# Interface mutations in a nanobody designed against an ATP synthase delta/epsilon domain

The starting design was a 126-residue nanobody modelled against an ATP synthase F1 complex delta/epsilon subunit N-terminal domain-containing protein from Candidatus Gottesmanbacteria.

Target: MAPLTLHVRINSPEKVIWEGEAEWVSSENTAVKFDILPMHSNFISVIEKKPIRVKSGGKEESYSFDRSVIYAHKNSVLIYTHI

Starting design: QVQLQESGGGLVQPGSSLRLSCAASGFTFSKYSMHWVRQAPGKGPEWVSIIFYVGNITNYATSVKGRFSISRDNPSKTLYLQMNSLRPEDSAVYYCARPKNPLYEHFGTTDGLDYRGQGTQVTVSS

Modelled complex:
């Protein structure tokens, strides 16, 4: 039985920067630092300049943008950059 | 000077449709997710739906999913709720709301929502 994963998609206005299955996503807004795990999540956060960290396949990647939005619902994480 | 003004309610029979409107002013509408919330007499507020401002993303309470459709028109700063197959349990005052904190919010709940209008009454009665 495979472990639960998040489906993550990072979009810029021009293209999909990254899409895949991840163990977790982590970032920080002006109010809180947060982790998104494979569980029910229903939130939206604007991220300004802080890293968005994605753990996938045992590797952690970090993305930074001037301004982006994270939309988390259930096991889906949609990230819209350059907003 | 933030203003939200709901309209479009009425008295209808079960199975009918109504379209609610919410006119917004006094803030940058296109940078806010927008919500519908309803409150029946003697009950607490119930979250109904959200529309996000990017990606054509919407979500609904399970009680209305498949029957209600949320939409927005950013140029006219107007939020809509198309309500189909109305049932008596949909009777309530409907409010549109924006998040108090547009930078970080949980949705699917009425906590953290900013209500400014009088609401619009929807009554579904046989």
């Amino acid at each position: 039985m495979a472990p639960l994963t998040l489906h993550v998609r990072i979009n810029s206005p021009e293209k999909v920067i990254w899409e895949g299955e991840a163990e977790w996503v982590s970032s920080e807004n002006t109010a809180v630092k947060f982790d998104i795990l494979p569980m029910h999540s229903n939130f939206i956060s604007v991220i300004e300049k802080k890293p968005i960290r994605v753990k996938s396949g045992g590797k952690e990647e970090s993305y930074s943008f001037d301004r982006s939005v994270i939309y988390a619902h259930k096991n889906s994480v949609l990230i819209y950059t350059h907003i | 000077q933030v203003q939200l003004q709901e309209s479009g309610g009425g008295l209808v029979q079960p199975g009918s449709s109504l379209r609610l409107s919410c006119a917004a002013s006094g803030f940058t509408f296109s940078k806010y997710s927008m919500h519908w919330v309803r409150q029946a007499p003697g009950k607490g507020p119930e979250w109904v739906s959200i529309i996000f401002y990017v990606g054509n993303i919407t979500n609904y309470a399970t009680s209305v999913k498949g029957r209600f459709s949320i939409s927005r028109d950013n140029p006219s700063k107007t939020l809509y709720l198309q309500m189909n197959s109305l049932r008596p349990e949909d009777s309530a005052v409907y409010y549109c709301a924006r998040p108090k904190n547009p930078l970080y919010e949980h949705f699917g709940t009425t906590d953290g929502l900013d209500y400014r209008g009088q609401g619009t009454q929807v009554t579904v009665s046989s």

Numbering is sequential along each chain and follows no antibody scheme. The binder's CDR3 lay alongside a target strand, with Leu103, Glu105 and Phe107 pairing backbone to backbone with target Val46, Ile44 and the adjoining loop residue Asn42, respectively. Binder Tyr104, His106 and Phe107 gathered around target Phe43. In CDR2, Phe52, Val54 and Ile57 covered a largely hydrophobic patch of target Ile44, Val69, Tyr71, Leu78 and Tyr80, while binder Asn59 hydrogen-bonded to target His73.

All structures and binding outcomes were predicted rather than measured. Every mutation was made in the binder, and each mutant was compared with its parent, the best design up to that point.

## 1. Leu103Tyr + Glu105Ser

The binder was altered by Leu103Tyr + Glu105Ser, and its predicted grip on the target loosened. Both CDR3 positions kept their backbone hydrogen bonds but stopped packing against target Val46 and Ile44, and CDR2 contacts shifted. Backbone pairing alone was apparently a poorer fit, although neither mutation was isolated.

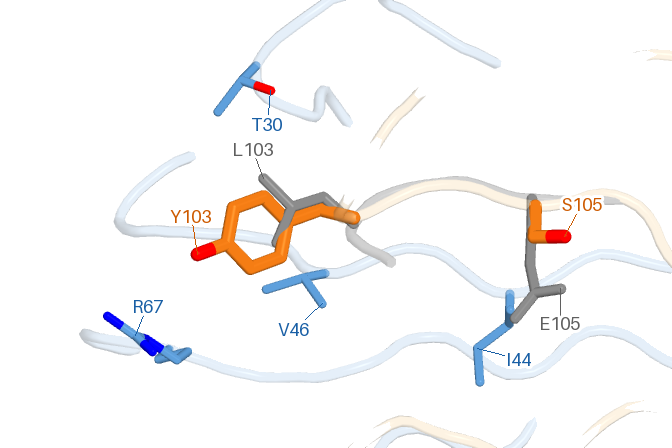
Leu103Tyr + Glu105Ser, with old side chains in gray, new ones in orange, and target Thr30, Ile44, Val46 and Arg67 in blue. These views use one predicted model apiece and draw its polar contacts as dashes; a bond that most other predictions lack is treated as absent in the text.

## 2. His106Tyr

With His106Tyr, the mutant ranked far below the parent in predicted binding. The histidine had rested against target Phe43, whereas the mutant could not be placed reliably. That contact does not explain why another aromatic ring fared so badly.

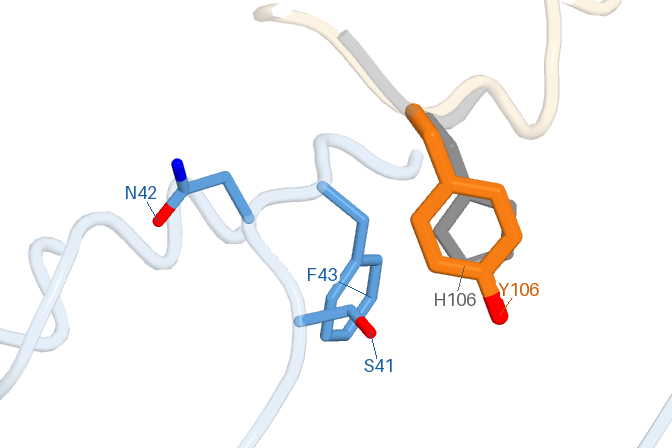
His106Tyr beside target Ser41, Asn42 and Phe43.

## 3. Pro102Ala + Phe107Leu

With Pro102Ala + Phe107Leu, the modelled association deteriorated sharply, and no dependable complex emerged. Binder Pro102 had only grazed target Val46, while Phe107 had nestled among target Asn42, Phe43, Ile44, Tyr71 and His73. Lost loop rigidity, lost aromatic packing or both could have been responsible.

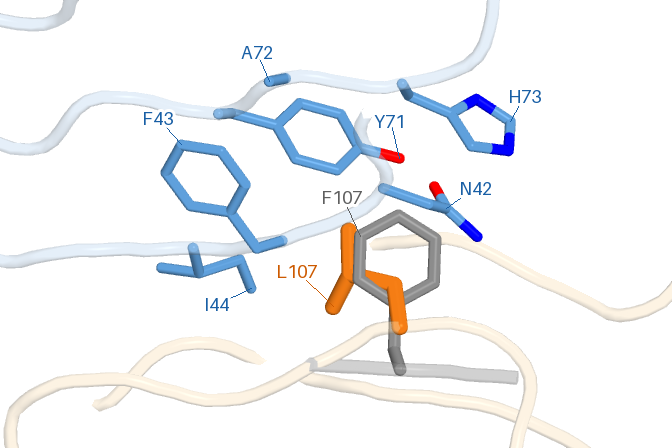
Phe107Leu among target Asn42, Phe43, Ile44, Tyr71 and His73.

## 4. Glu105Thr

Glu105Thr was predicted to disfavor complex formation. Threonine preserved the backbone bond to target Ile44 but not the packing against it, which glutamate's longer stem had probably supplied. Binder Tyr53 gained a hydrogen bond to target Arg67, but Val54 and Ile57 lost touch with target Tyr80 and Leu78, respectively.

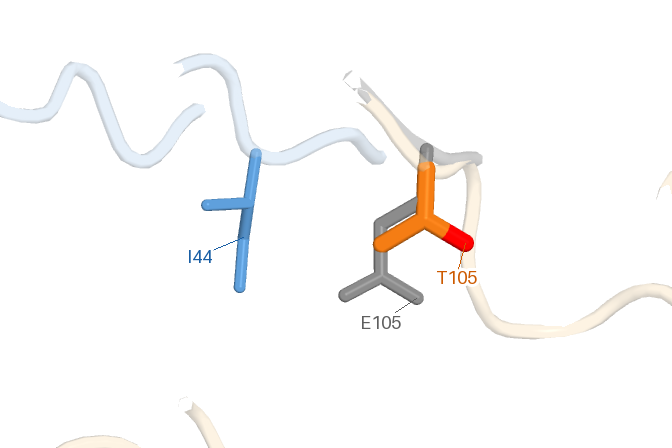
Glu105Thr next to target Ile44.

## 5. Phe107Arg

Introducing Phe107Arg greatly weakened the binder's predicted hold. The mutant had no trustworthy placement, plausibly because a charged side chain suited the phenylalanine's site among target Phe43, Ile44 and Tyr71 poorly.

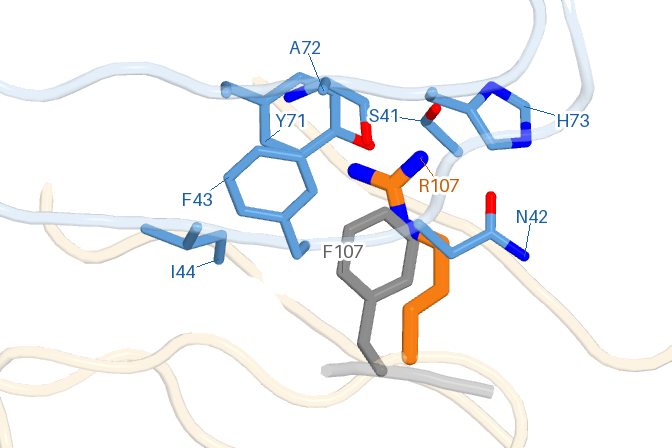
Phe107Arg, overlaid on the parent's pose, with target Asn42, Phe43, Ile44, Tyr71 and His73.

## 6. Phe107Trp

With Phe107Trp, the mutant was predicted to rank below the parent as a binder. Tryptophan reached the same target residues as phenylalanine and kept the backbone bond to target Asn42. Elsewhere, binder His106 gained a hydrogen bond to target Ser41, and binder Ile57 left target Leu78. The larger ring may have fitted less comfortably.

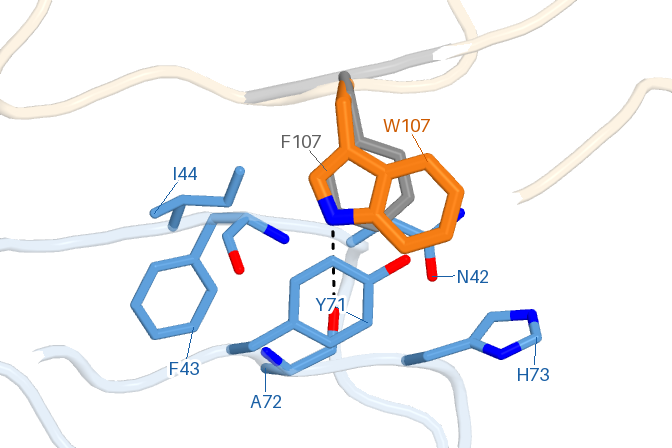
Phe107Trp with target Asn42, Phe43, Ile44, Tyr71 and His73.

## 7. Pro102Gly

With Pro102Gly, the computed association worsened greatly, leaving the binding mode uncertain. Because the proline had scarcely met target Val46, its role was probably conformational. Proline restricts the backbone, and flexible glycine may have freed CDR3 just before its strand-pairing segment.

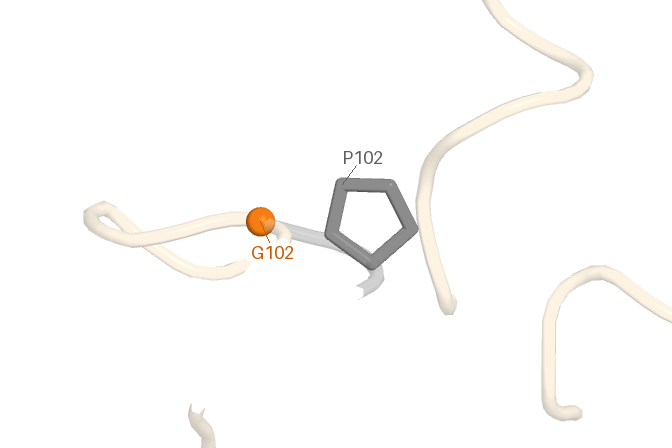
Pro102Gly, with no target residue near enough to be drawn.

## 8. Gly55Leu + Glu105Thr

Gly55Leu + Glu105Thr was predicted to favor complex formation, and this mutant became the parent. In CDR2, leucine packed against target Tyr80, which glycine had hardly reached. Binder Val54 moved from target Tyr80 to Val69, and binder Phe52 gained target Val46. Thr105 again kept only its backbone bond, while binder Ile57 and Leu103 stopped packing against target Leu78 and Val46. Since Glu105Thr alone had been unfavorable in the same background, the benefit probably came from Leu55 covering the tyrosine ring.

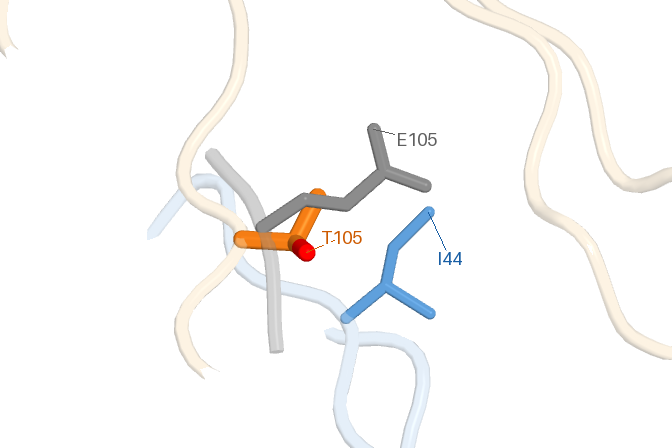
Glu105Thr, one of the paired mutations, beside target Ile44.

## 9. Phe107Ile

The binder was altered by Phe107Ile, and its predicted grip stayed about as it was. Isoleucine lost target His73 but retained the site's other contacts, including target Ile44, amid several shifts elsewhere. An aromatic ring therefore seemed dispensable if a hydrophobic side chain fitted well. The parent kept Phe107.

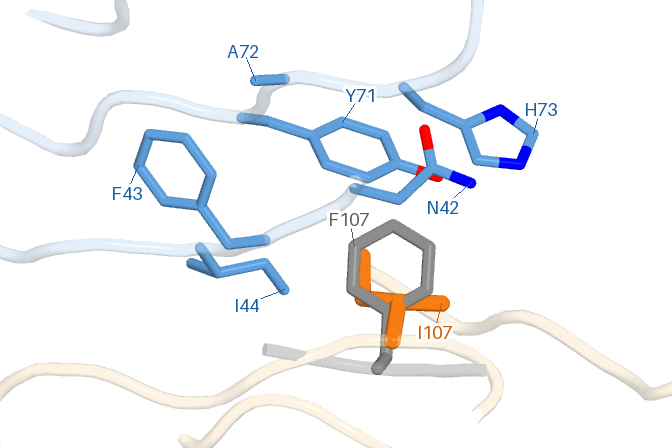
Phe107Ile among target Asn42, Phe43, Ile44, Tyr71 and His73.

## 10. Phe107Asn

With Phe107Asn, predicted binding fell far below the parent's, and no convincing pose was found. A small polar amide presumably could not replace the nonpolar surface that had met target Phe43, Ile44 and Tyr71.

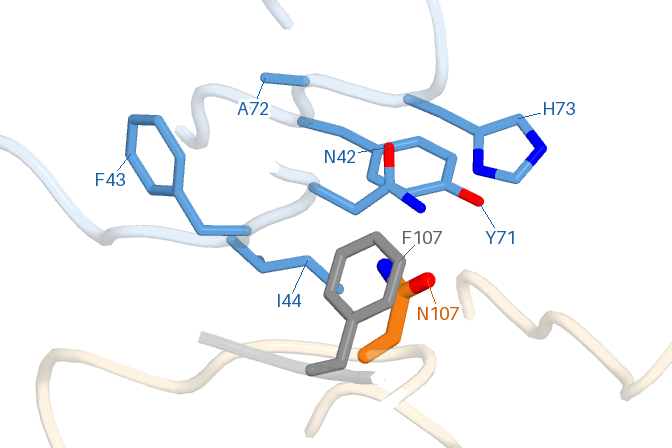
Phe107Asn near target Asn42, Phe43, Ile44, Tyr71 and His73.

## 11. Phe107Met

With Phe107Met, the modelled association deteriorated. Methionine held on to target Asn42, Phe43 and Tyr71 but lost Ile44 and His73. As isoleucine had given up target His73 without evident cost, the missing contact with target Ile44, or methionine's flexibility, was the likelier cause.

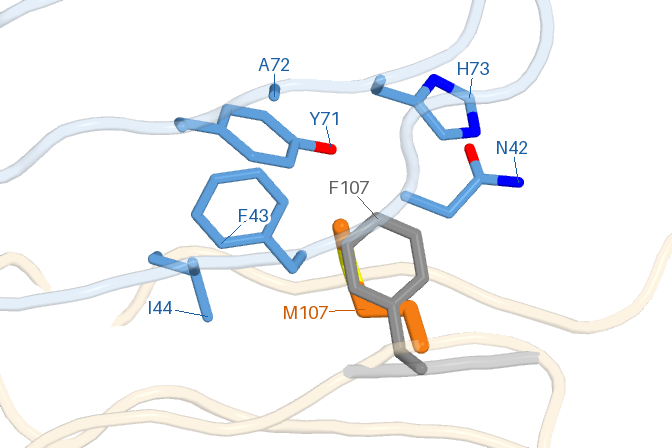
Phe107Met with target Asn42, Phe43, Ile44, Tyr71 and His73.

## 12. Tyr104Phe

Tyr104Phe was predicted to leave complex formation essentially unaffected and was not carried forward. The ring still lay against target Val32 and Phe43 and now also touched target Phe34 and Ser45. The tyrosine hydroxyl thus appeared to contribute little.

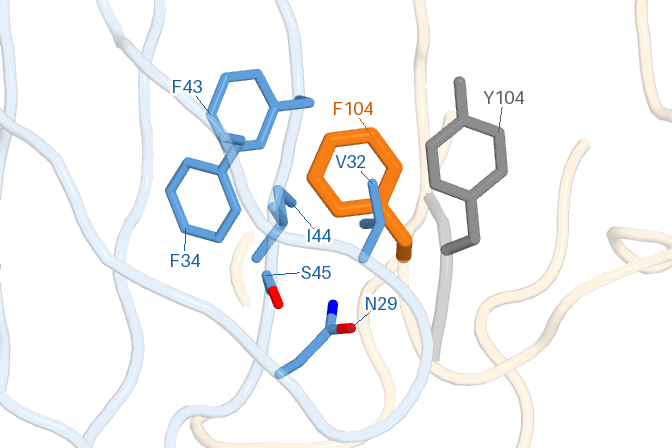
Tyr104Phe beside target Val32, Phe34, Phe43 and Ser45.

## 13. Leu55Tyr

Introducing Leu55Tyr loosened the binder's predicted hold. Tyrosine stayed on target Tyr80, reached target Ile83 and hydrogen-bonded to the backbone of target Thr81. These added contacts leave the decline unexplained.

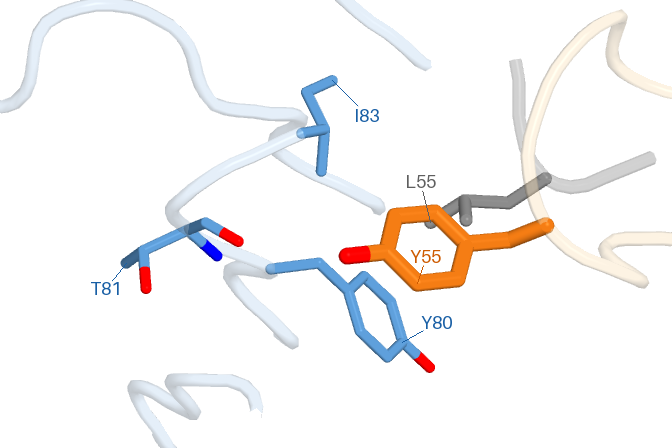
Leu55Tyr next to target Tyr80, Thr81 and Ile83.

## 14. Tyr53Asp + Phe107Ser

With Tyr53Asp + Phe107Ser, the mutant ranked far below the parent in predicted binding and lacked a reliable pose. Binder Tyr53 had leaned on target Val46, and Phe107 had filled the site by target Phe43 and Tyr71. Both rings gave way to small polar or charged groups, so either mutation could have done the damage.

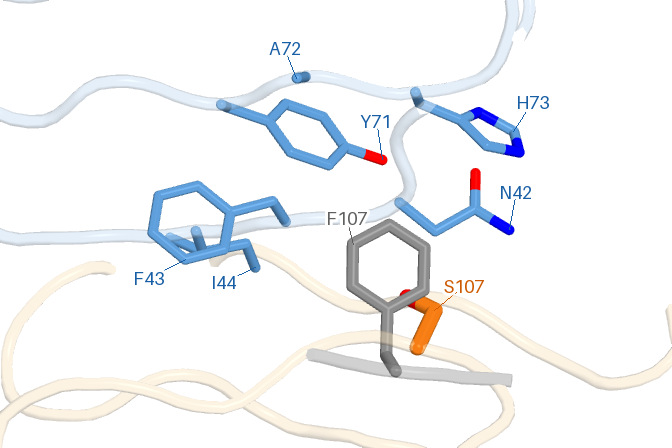
Phe107Ser, overlaid on the parent's pose, with target Asn42, Phe43, Ile44, Tyr71 and His73.

## 15. Ile57Thr

With Ile57Thr, the computed association declined steeply, and the complex could not be modelled with confidence. This CDR2 isoleucine had contacted both target Tyr71 and Tyr80. Threonine is similarly branched but was probably too short and polar for those rings.

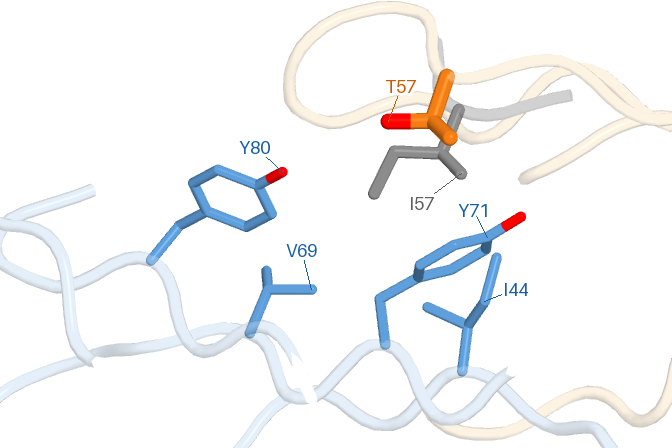
Ile57Thr with target Ile44, Val69, Tyr71 and Tyr80.

## 16. His106Tyr

His106Tyr, now made in the parent bearing Leu55 and Thr105, was predicted to favor complex formation and was carried forward. Tyrosine rested on target Phe43 as histidine had, and binder Leu103 gained packing against target Asn29. The same mutation had been strongly unfavorable in the starting design, so its effect appeared to depend on the background, in a way the contacts do not explain.

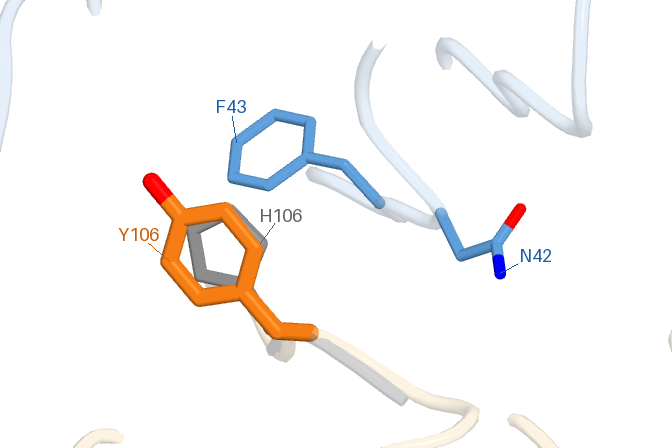
His106Tyr beside target Asn42 and Phe43.

## 17. Val54Ile

The binder was altered by Val54Ile, and its predicted grip tightened. Isoleucine kept the contact with target Val69 and extended to target Ile83, while binder Leu103 gained target Ala31. The extra carbon plausibly let CDR2 cover more of the hydrophobic patch. This mutant became the parent.

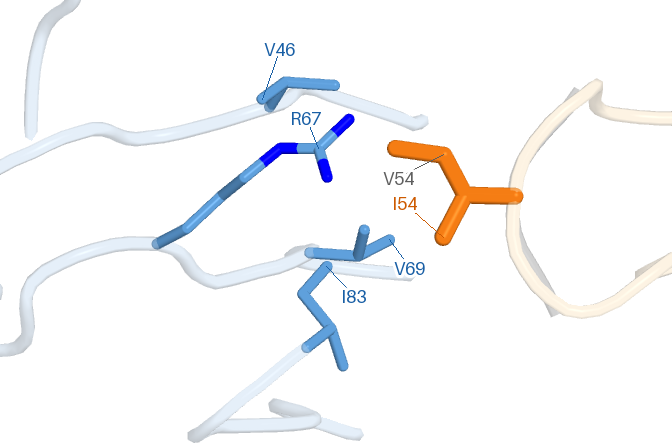
Val54Ile among target Val46, Arg67, Val69 and Ile83.

## 18. Leu103Phe + Thr105Val

With Leu103Phe + Thr105Val, predicted binding dropped far below the parent's. Valine added packing against target Ile44. Phenylalanine, however, shifted its packing from target Asn29 and Ala31 to Thr30 and lost the backbone-mediated bonds to target Ser45 and Val46. Binder Tyr104 and Tyr106 also shed contacts. The bulky ring may have pried open this end of the strand pairing, although neither mutation was tested alone.

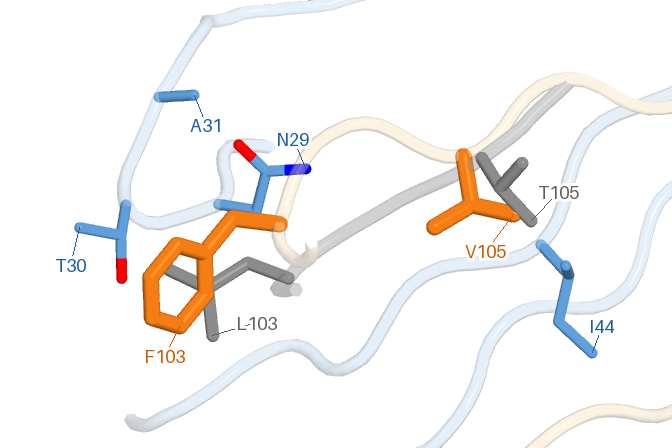
Leu103Phe + Thr105Val with target Asn29, Thr30, Ala31 and Ile44.

## The final design and the target's preferences

The best design was mutant 17, which carried Val54Ile + Gly55Leu + Glu105Thr + His106Tyr. It was predicted to bind far better than the starting design, with a confidently modelled interface.

Final design: QVQLQESGGGLVQPGSSLRLSCAASGFTFSKYSMHWVRQAPGKGPEWVSIIFYILNITNYATSVKGRFSISRDNPSKTLYLQMNSLRPEDSAVYYCARPKNPLYTYFGTTDGLDYRGQGTQVTVSS

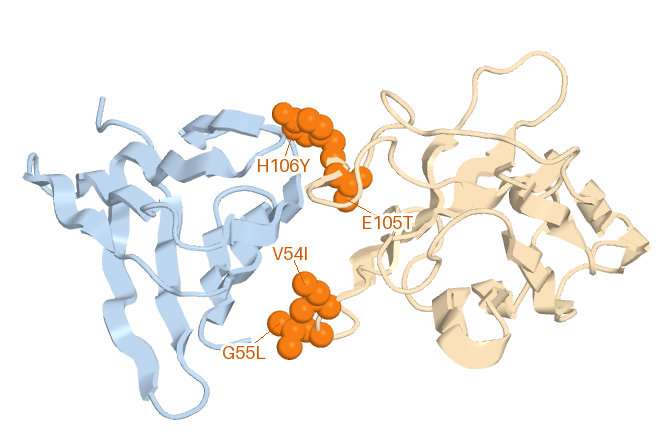
The whole final complex, with the target in pale blue, the binder in pale orange and side chains that differ from the start as orange spheres.

The predictions favored a CDR3 whose positions 103, 105 and 107 paired with the backbone of target Val46, Ile44 and Asn42, preceded by proline at 102. Leucine at 103 and threonine at 105 served in the best design, though the threonine was no gain alone. Around target Phe43, binder position 104 accepted tyrosine or phenylalanine, and 107 preferred phenylalanine or isoleucine. Tyrosine at 106 helped only after Gly55Leu + Glu105Thr.

In CDR2, the predictions favored branched aliphatic side chains, namely Ile54, Leu55 and Ile57, over the patch formed by target Val69, Tyr71, Tyr80 and Ile83. They argued against glycine at 102, threonine at 57, tyrosine at 55 and, from paired mutations only, aromatic rings at 103. At 107, tryptophan and methionine were disfavored, and polar or charged side chains much more so.